Designing a minibinder for a Glaciecola histidine kinase domain

The target is the dimerisation/phosphoacceptor domain-containing protein of a signal transduction histidine kinase from Glaciecola, and the sequence may cover only one domain.

Target sequence: MNSLQQRVHDIRKPLNTISMQAELIKILSHANDTSLKVEEASNKIIFSAKHCSDLLQDLYEEIECLAAKPSASSKDR

The starting binder has 75 residues: MSEEEKRQEELVERLIKMFAKMARTYKSGKPVDIEDFEEFMEVYNDLDDEELEKYRPYYPEALEILRISLERQNQ

Structure prediction before any mutation:
Amino acid sequence: MNSLQQRVHDIRKPLNTISMQAELIKILSHANDTSLKVEEASNKIIFSAKHCSDLLQDLYEEIECLAAKPSASSKDR
Amino acid sequence: MSEEEKRQEELVERLIKMFAKMARTYKSGKPVDIEDFEEFMEVYNDLDDEELEKYRPYYPEALEILRISLERQNQ
Repeated sequence: MNSLQQRVHDIRKPLNTISMQAELIKILSHANDTSLKVEEASNKIIFSAKHCSDLLQDLYEEIECLAAKPSASSKDR
Repeated sequence: MSEEEKRQEELVERLIKMFAKMARTYKSGKPVDIEDFEEFMEVYNDLDDEELEKYRPYYPEALEILRISLERQNQ
């Protein structure tokens, strides 16, 4: 299994969480006594966005590492 | 059977169980528990692409059940 493919799969999860929590917020915003649950869902969105940013940074660094290795193998022409 | 295939089967069983629980609660006229829906979302998000394609319709149905349940509580 490709390490990059696994990293892409890992990024999908926090993105799905964001979408699903946003849909929940839309429902909760029309119901009584749900402000705490709205805040909780919003916090999960914020956390998932930060998590996604971290995973993207890890992916970026992995790509830079691979580019350094192939640049060594593609050697100056 | 791989370890990941076993995990996916367990997630599917749990998904169906959580959906059935929400549906039963809804049909009984009792308020659907938001925390049950949250657990349902967690399981759904852990499905791999193959299982997600099979069970994709479960999510909008669960969401609608919760929406209607909350509307009933407003009355």

The site is mostly helical, running from target H9 through M20 and I27, around a loop at A31 and N32, to K37 and E40. All structures and binding outcomes here are computed, not measured. Each trial mutates the parent, meaning the best design so far.

1. How does the Y44F, Y59G variant compare with the parent? It is predicted to bind more weakly, and is dropped. In binder helix 2, F44 rests against target M20 just as the tyrosine does. In helix 3, glycine gives up Y59's contact with M20 and its hydrogen bond to target E23, while binder N45 also loses hydrogen bonds. Removing the ring at 59 looks the likelier cost.

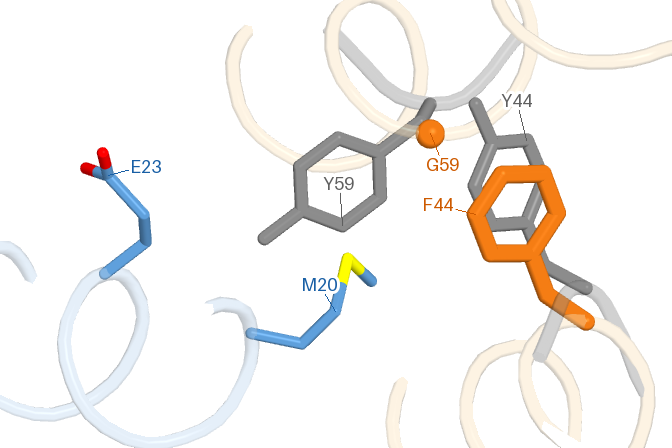
Y59G and Y44F beside target M20 and E23, with old side chains gray, new ones orange and target residues blue. The close-ups each come from a single predicted structure, whose polar contacts are dashed; the text goes by what most predictions agree on, which may be fewer bonds.

2. Is the M41Q, P60R variant going to bind worse? No, the prediction is better, and it becomes the parent. Q41, in helix 2, keeps methionine's contact with target M20 and adds hydrogen bonds to that residue's backbone and to target Q21. In helix 3, R60 replaces a proline that has no lasting contact and forms a salt bridge with target E23. Both supply plausible polar partners, so the credit cannot be divided.

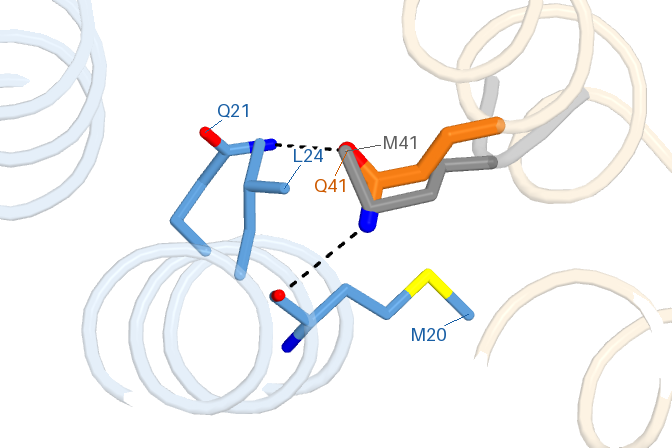
M41Q with target M20, Q21 and L24.

3. Do I34Q and N74I sacrifice binding strength? Yes, predicted strength falls sharply, and the parent stays. In helix 2, Q34 still meets target K37 but loses isoleucine's hydrophobic contact with target L28, and binder E35 and E38 lose their salt bridges to K37. Near the binder's C-terminus, I74 lies against target A31 and N32 but gives up asparagine's hydrogen bond to the H30 backbone. This end of the interface probably loosens on both helices.

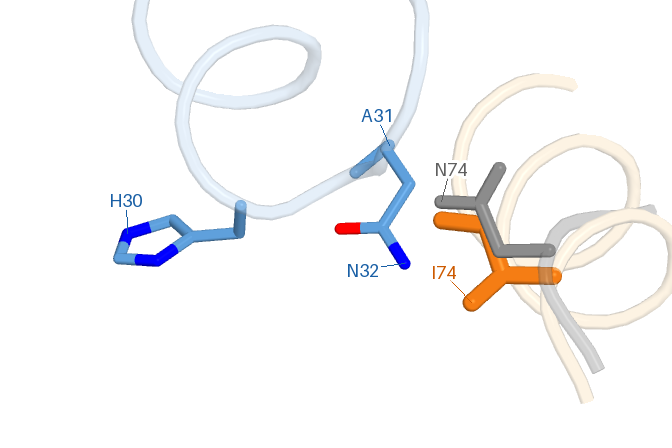
N74I by target H30, A31 and N32, with the old binder laid onto the new pose.

4. How does the F37W, L52E variant bind relative to the parent? Far more weakly, by prediction, so it is discarded. W37 covers target L24 as phenylalanine does, and E52, in helix 3, turns a marginal contact into a hydrogen bond with target N16. However, binder I34 leaves target L28, and Y59 loses its bond to target E23. The larger ring may push the helices apart, or the new charge may sit poorly.

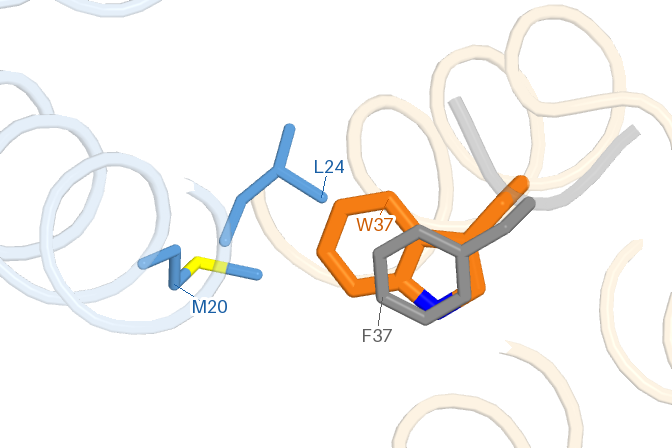
F37W next to target M20 and L24.

5. Is the E42M, L63H variant expected to bind worse? Yes, worse, and it is set aside. Binder E42 only grazes target K44, and methionine finds no stable partner. In helix 3, H63 meets target E23 and I27 just as leucine does. The contacts explain little, though a polar ring may suit I27 less well than an aliphatic chain.

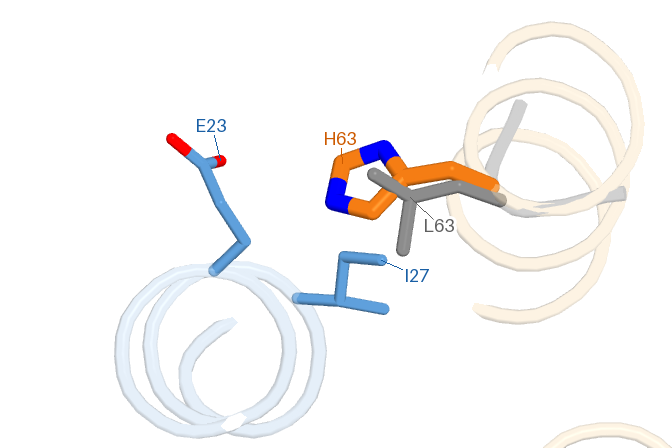
L63H alongside target E23 and I27.

6. Do L52H and Y59K cost binding strength? Yes, the modelled loss is large, and neither is kept. H52 settles against target N16, which leucine scarcely reaches. K59 stays on target M20 but makes no salt bridge with target E23 to replace tyrosine's hydrogen bond. Binder I34 also slips off target L28, suggesting a disturbance well beyond the mutated positions.

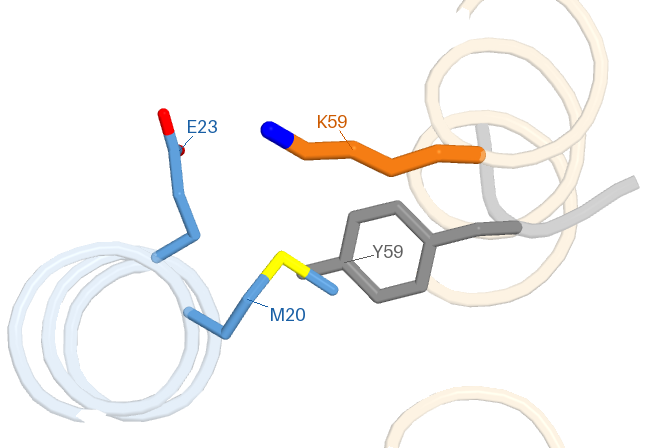
Y59K near target M20 and E23.

7. How does the K17A, E35D variant compare? It is predicted to bind about as the parent does, so the parent stands. Binder position 17, in helix 1, has no lasting target contact either way. In helix 2, the shorter D35 no longer lies along target K37 but keeps the salt bridge, suggesting that charge matters more than length here.

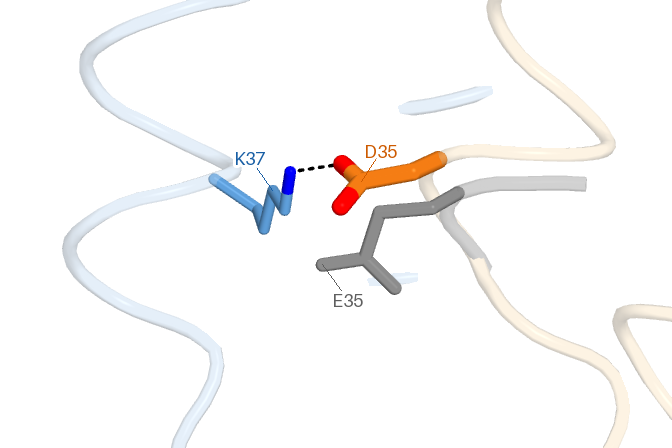
E35D facing target K37.

8. Will the L47D, L66K variant bind worse? Yes, far worse by prediction, and it is dropped. In the parent, loop residue L47 hydrogen-bonds through its backbone to target K13, and L66 in helix 3 brushes target L24. The variant cannot be placed reliably on the target, so its contacts are unknown. Putting charges in place of leucines may disrupt the binder's own packing.

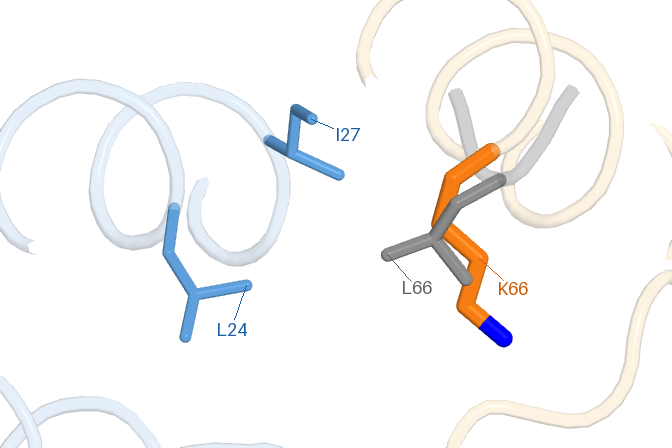
L66K with target L24 and I27.

9. Do L52T and Y59F give up binding strength? Yes, computed strength declines, and the parent remains. T52 loses leucine's faint contact with target K13 and N16. F59 keeps a ring against target M20 but lacks the hydroxyl that bonds to target E23. Either small loss could contribute.

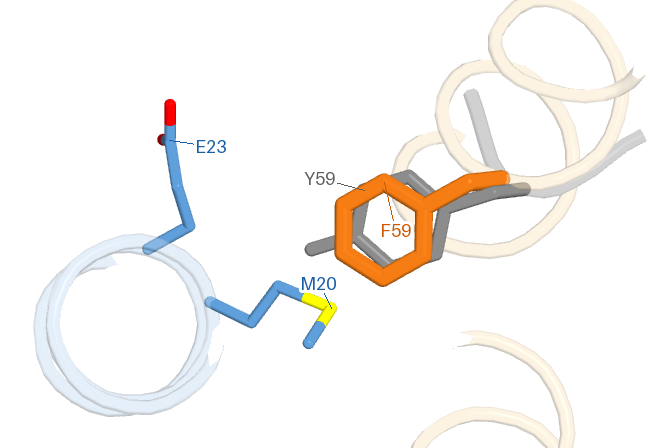
Y59F beside target M20 and E23.

10. How does the Y59L, L63K variant fare against the parent? It is expected to bind much more weakly, and is discarded. L59 keeps neither tyrosine's contact with target M20 nor its bond to target E23. K63 still touches target I27 but leaves E23, despite their opposite charges. Helix 3 appears to lose much of its fit to the centre of the site.

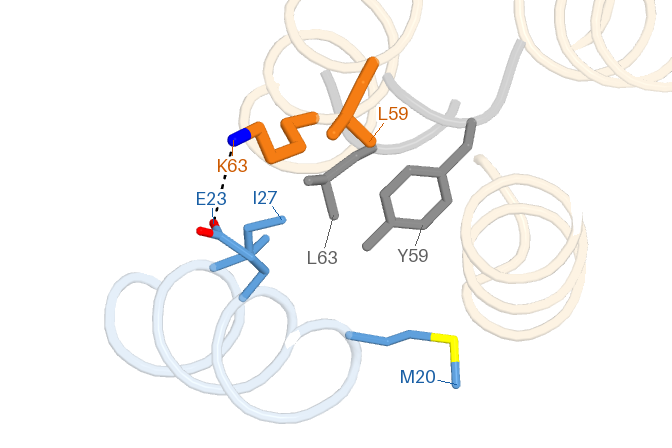
L63K and Y59L with target M20, E23 and I27.

11. Is the Y59F, N74V variant going to bind worse? Yes, it is modelled as worse, and is not kept. F59 again holds target M20 without bonding to E23. V74 touches target A31, but its nonpolar side chain cannot replace asparagine's hydrogen bond to the H30 backbone. The two Y59F variants both fall behind, which casts suspicion on that mutation without isolating it.

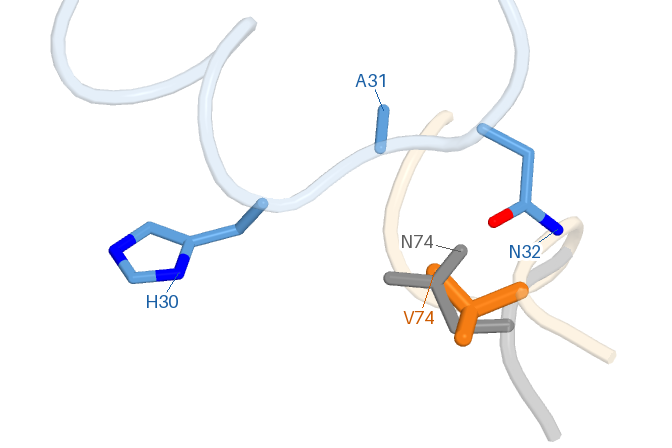
N74V by target H30, A31 and N32.

12. Do Y59H and R60H sacrifice binding strength? Yes, predicted strength drops, and the parent stays. H59 hardly reaches target M20 and makes no bond to target E23, while H60 loses arginine's salt bridge to that same glutamate. Histidine is shorter than either residue and mostly uncharged, which probably leaves E23 poorly partnered.

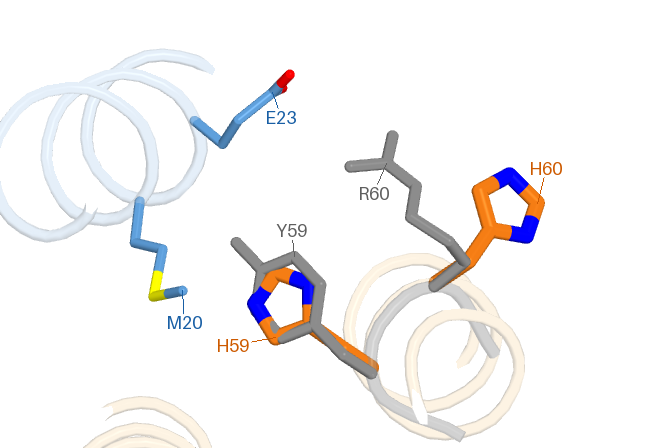
Y59H and R60H near target M20 and E23.

13. How does the E35K, N74Y variant bind beside the parent? More weakly in the prediction, so it is set aside. K35 replaces a salt bridge to target K37 with a like charge and loses contact. Y74 lies against target A31 and N32, and hydrogen-bonds to the backbone of N32 instead of H30. Since the tyrosine stays engaged, the charge reversal is the likelier cause.

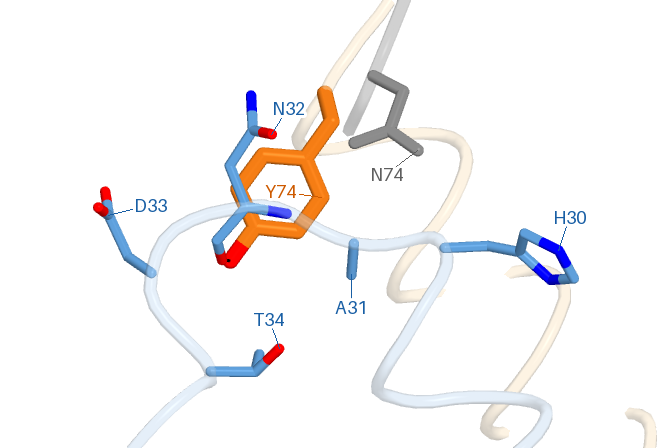
N74Y at the target stretch from H30 to T34.

14. Is the S28A, E35D variant expected to bind worse? No, about equally, and the parent is retained. Binder position 28, in helix 1, makes no sustained target contact as serine or alanine. D35 once more preserves the salt bridge to target K37, supporting the idea that either acid serves.

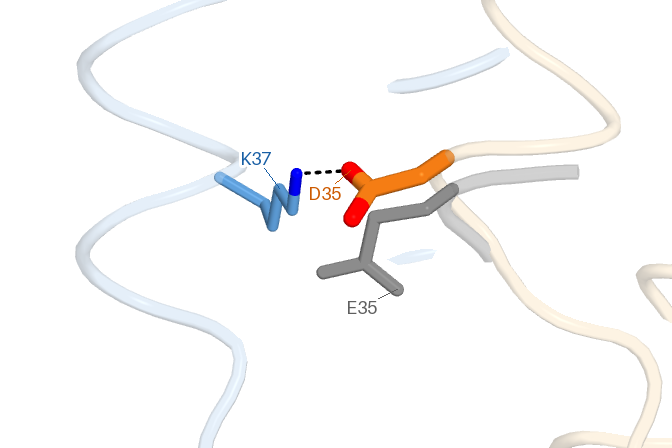
E35D opposite target K37.

15. Do N45Y and D49Q cost binding strength? Yes, a great deal by prediction, and both are dropped. At the end of helix 2, Y45 rests on target N16 and M20 but loses asparagine's hydrogen bonds to target K13 and T17, and binder L47 also lets go of K13. In helix 3, neutral Q49 forfeits aspartate's salt bridge to target R12 and hydrogen bond to H9. Added bulk and lost charge could both unsettle this polar end.

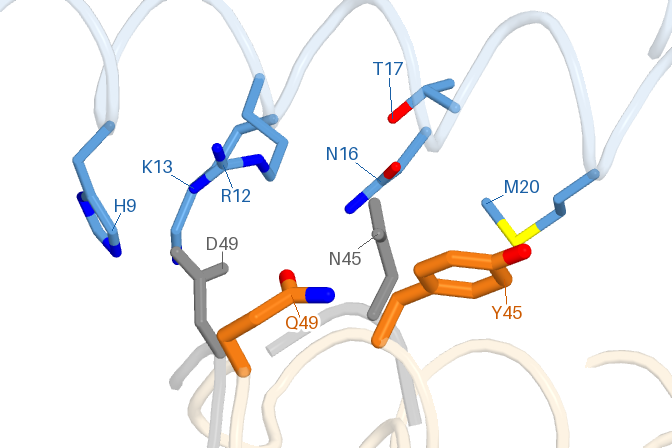
N45Y and D49Q among target H9, R12, K13, N16, T17 and M20.

16. How does the L63F, L66A variant compare with the parent? It is computed to bind far more weakly, and is discarded. F63 keeps leucine's contacts with target E23 and I27, while A66 skims I27 instead of L24. In helix 2, binder I34 moves from target L28 to L24. Adding bulk at one position and removing it a turn away may change how the helices sit.

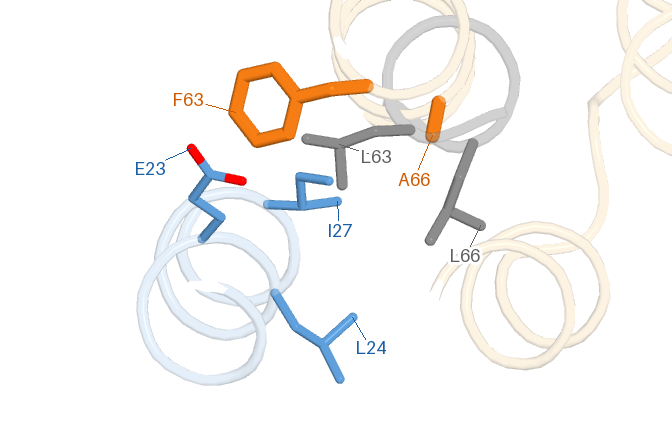
L63F and L66A with target E23, L24 and I27.

17. Is the N45G, N74Q variant going to bind worse? No, it is predicted to bind better, and both mutations are carried forward. G45 gives up asparagine's contacts with target T17 and M20 but keeps the backbone hydrogen bond to K13. The longer Q74 trades the bond to target H30 for a place against A31 and N32, hydrogen-bonding to both the backbone and side chain of N32. Binder L66 gains contact with target I27, although Y59 loses its bond to E23. Better reach at 74 or less crowding at 45 could explain the gain.

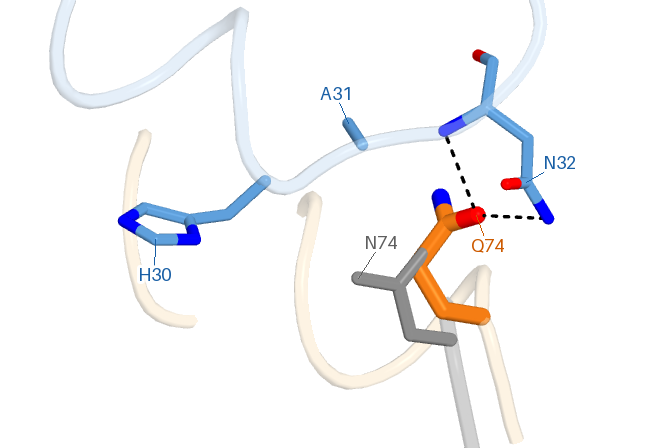
N74Q beside target H30, A31 and N32.

The best design overall comes from trial 17 and carries M41Q, N45G, P60R and N74Q. Its interface is modelled with confidence, and it is predicted to bind far better than the starting design.

Final sequence: MSEEEKRQEELVERLIKMFAKMARTYKSGKPVDIEDFEEFQEVYGDLDDEELEKYRPYYREALEILRISLERQQQ

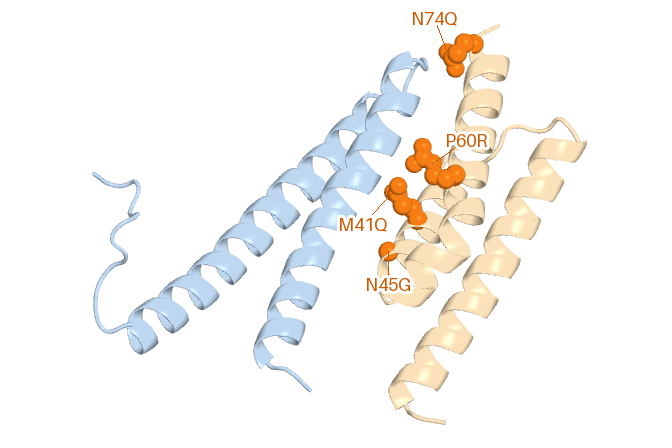
The whole final complex, with the target pale blue, the binder pale orange and side chains that differ from the start as orange spheres.

What does this target want from a binder? The predictions favor a hydrophobic centre supplied by helices 2 and 3. Binder I34 covers target L28, F37 covers L24, Y44 and Y59 cover M20, and L63 and L66 lie against I27, with R67 alongside and L70 on A31. Every variant replacing Y59 does worse, although its hydrogen bond is absent from the best design.

Around that centre, they favor matched polar partners: acids at binder 35 and 38 for target K37, D49 for R12, R60 for E23, Q41 for Q21 and the M20 backbone, and Q74 for N32. Near target K13, backbone hydrogen bonds from binder 45 and 47 appear sufficient, and glycine suits 45.

The predictions argue against a positive charge at binder 35, bulkier rings at 37, 45 or 63, purely nonpolar residues at 74, and polar or charged replacements for I34, L47, L52, L63 or L66. Because every trial pairs mutations, these preferences for individual positions remain inferences.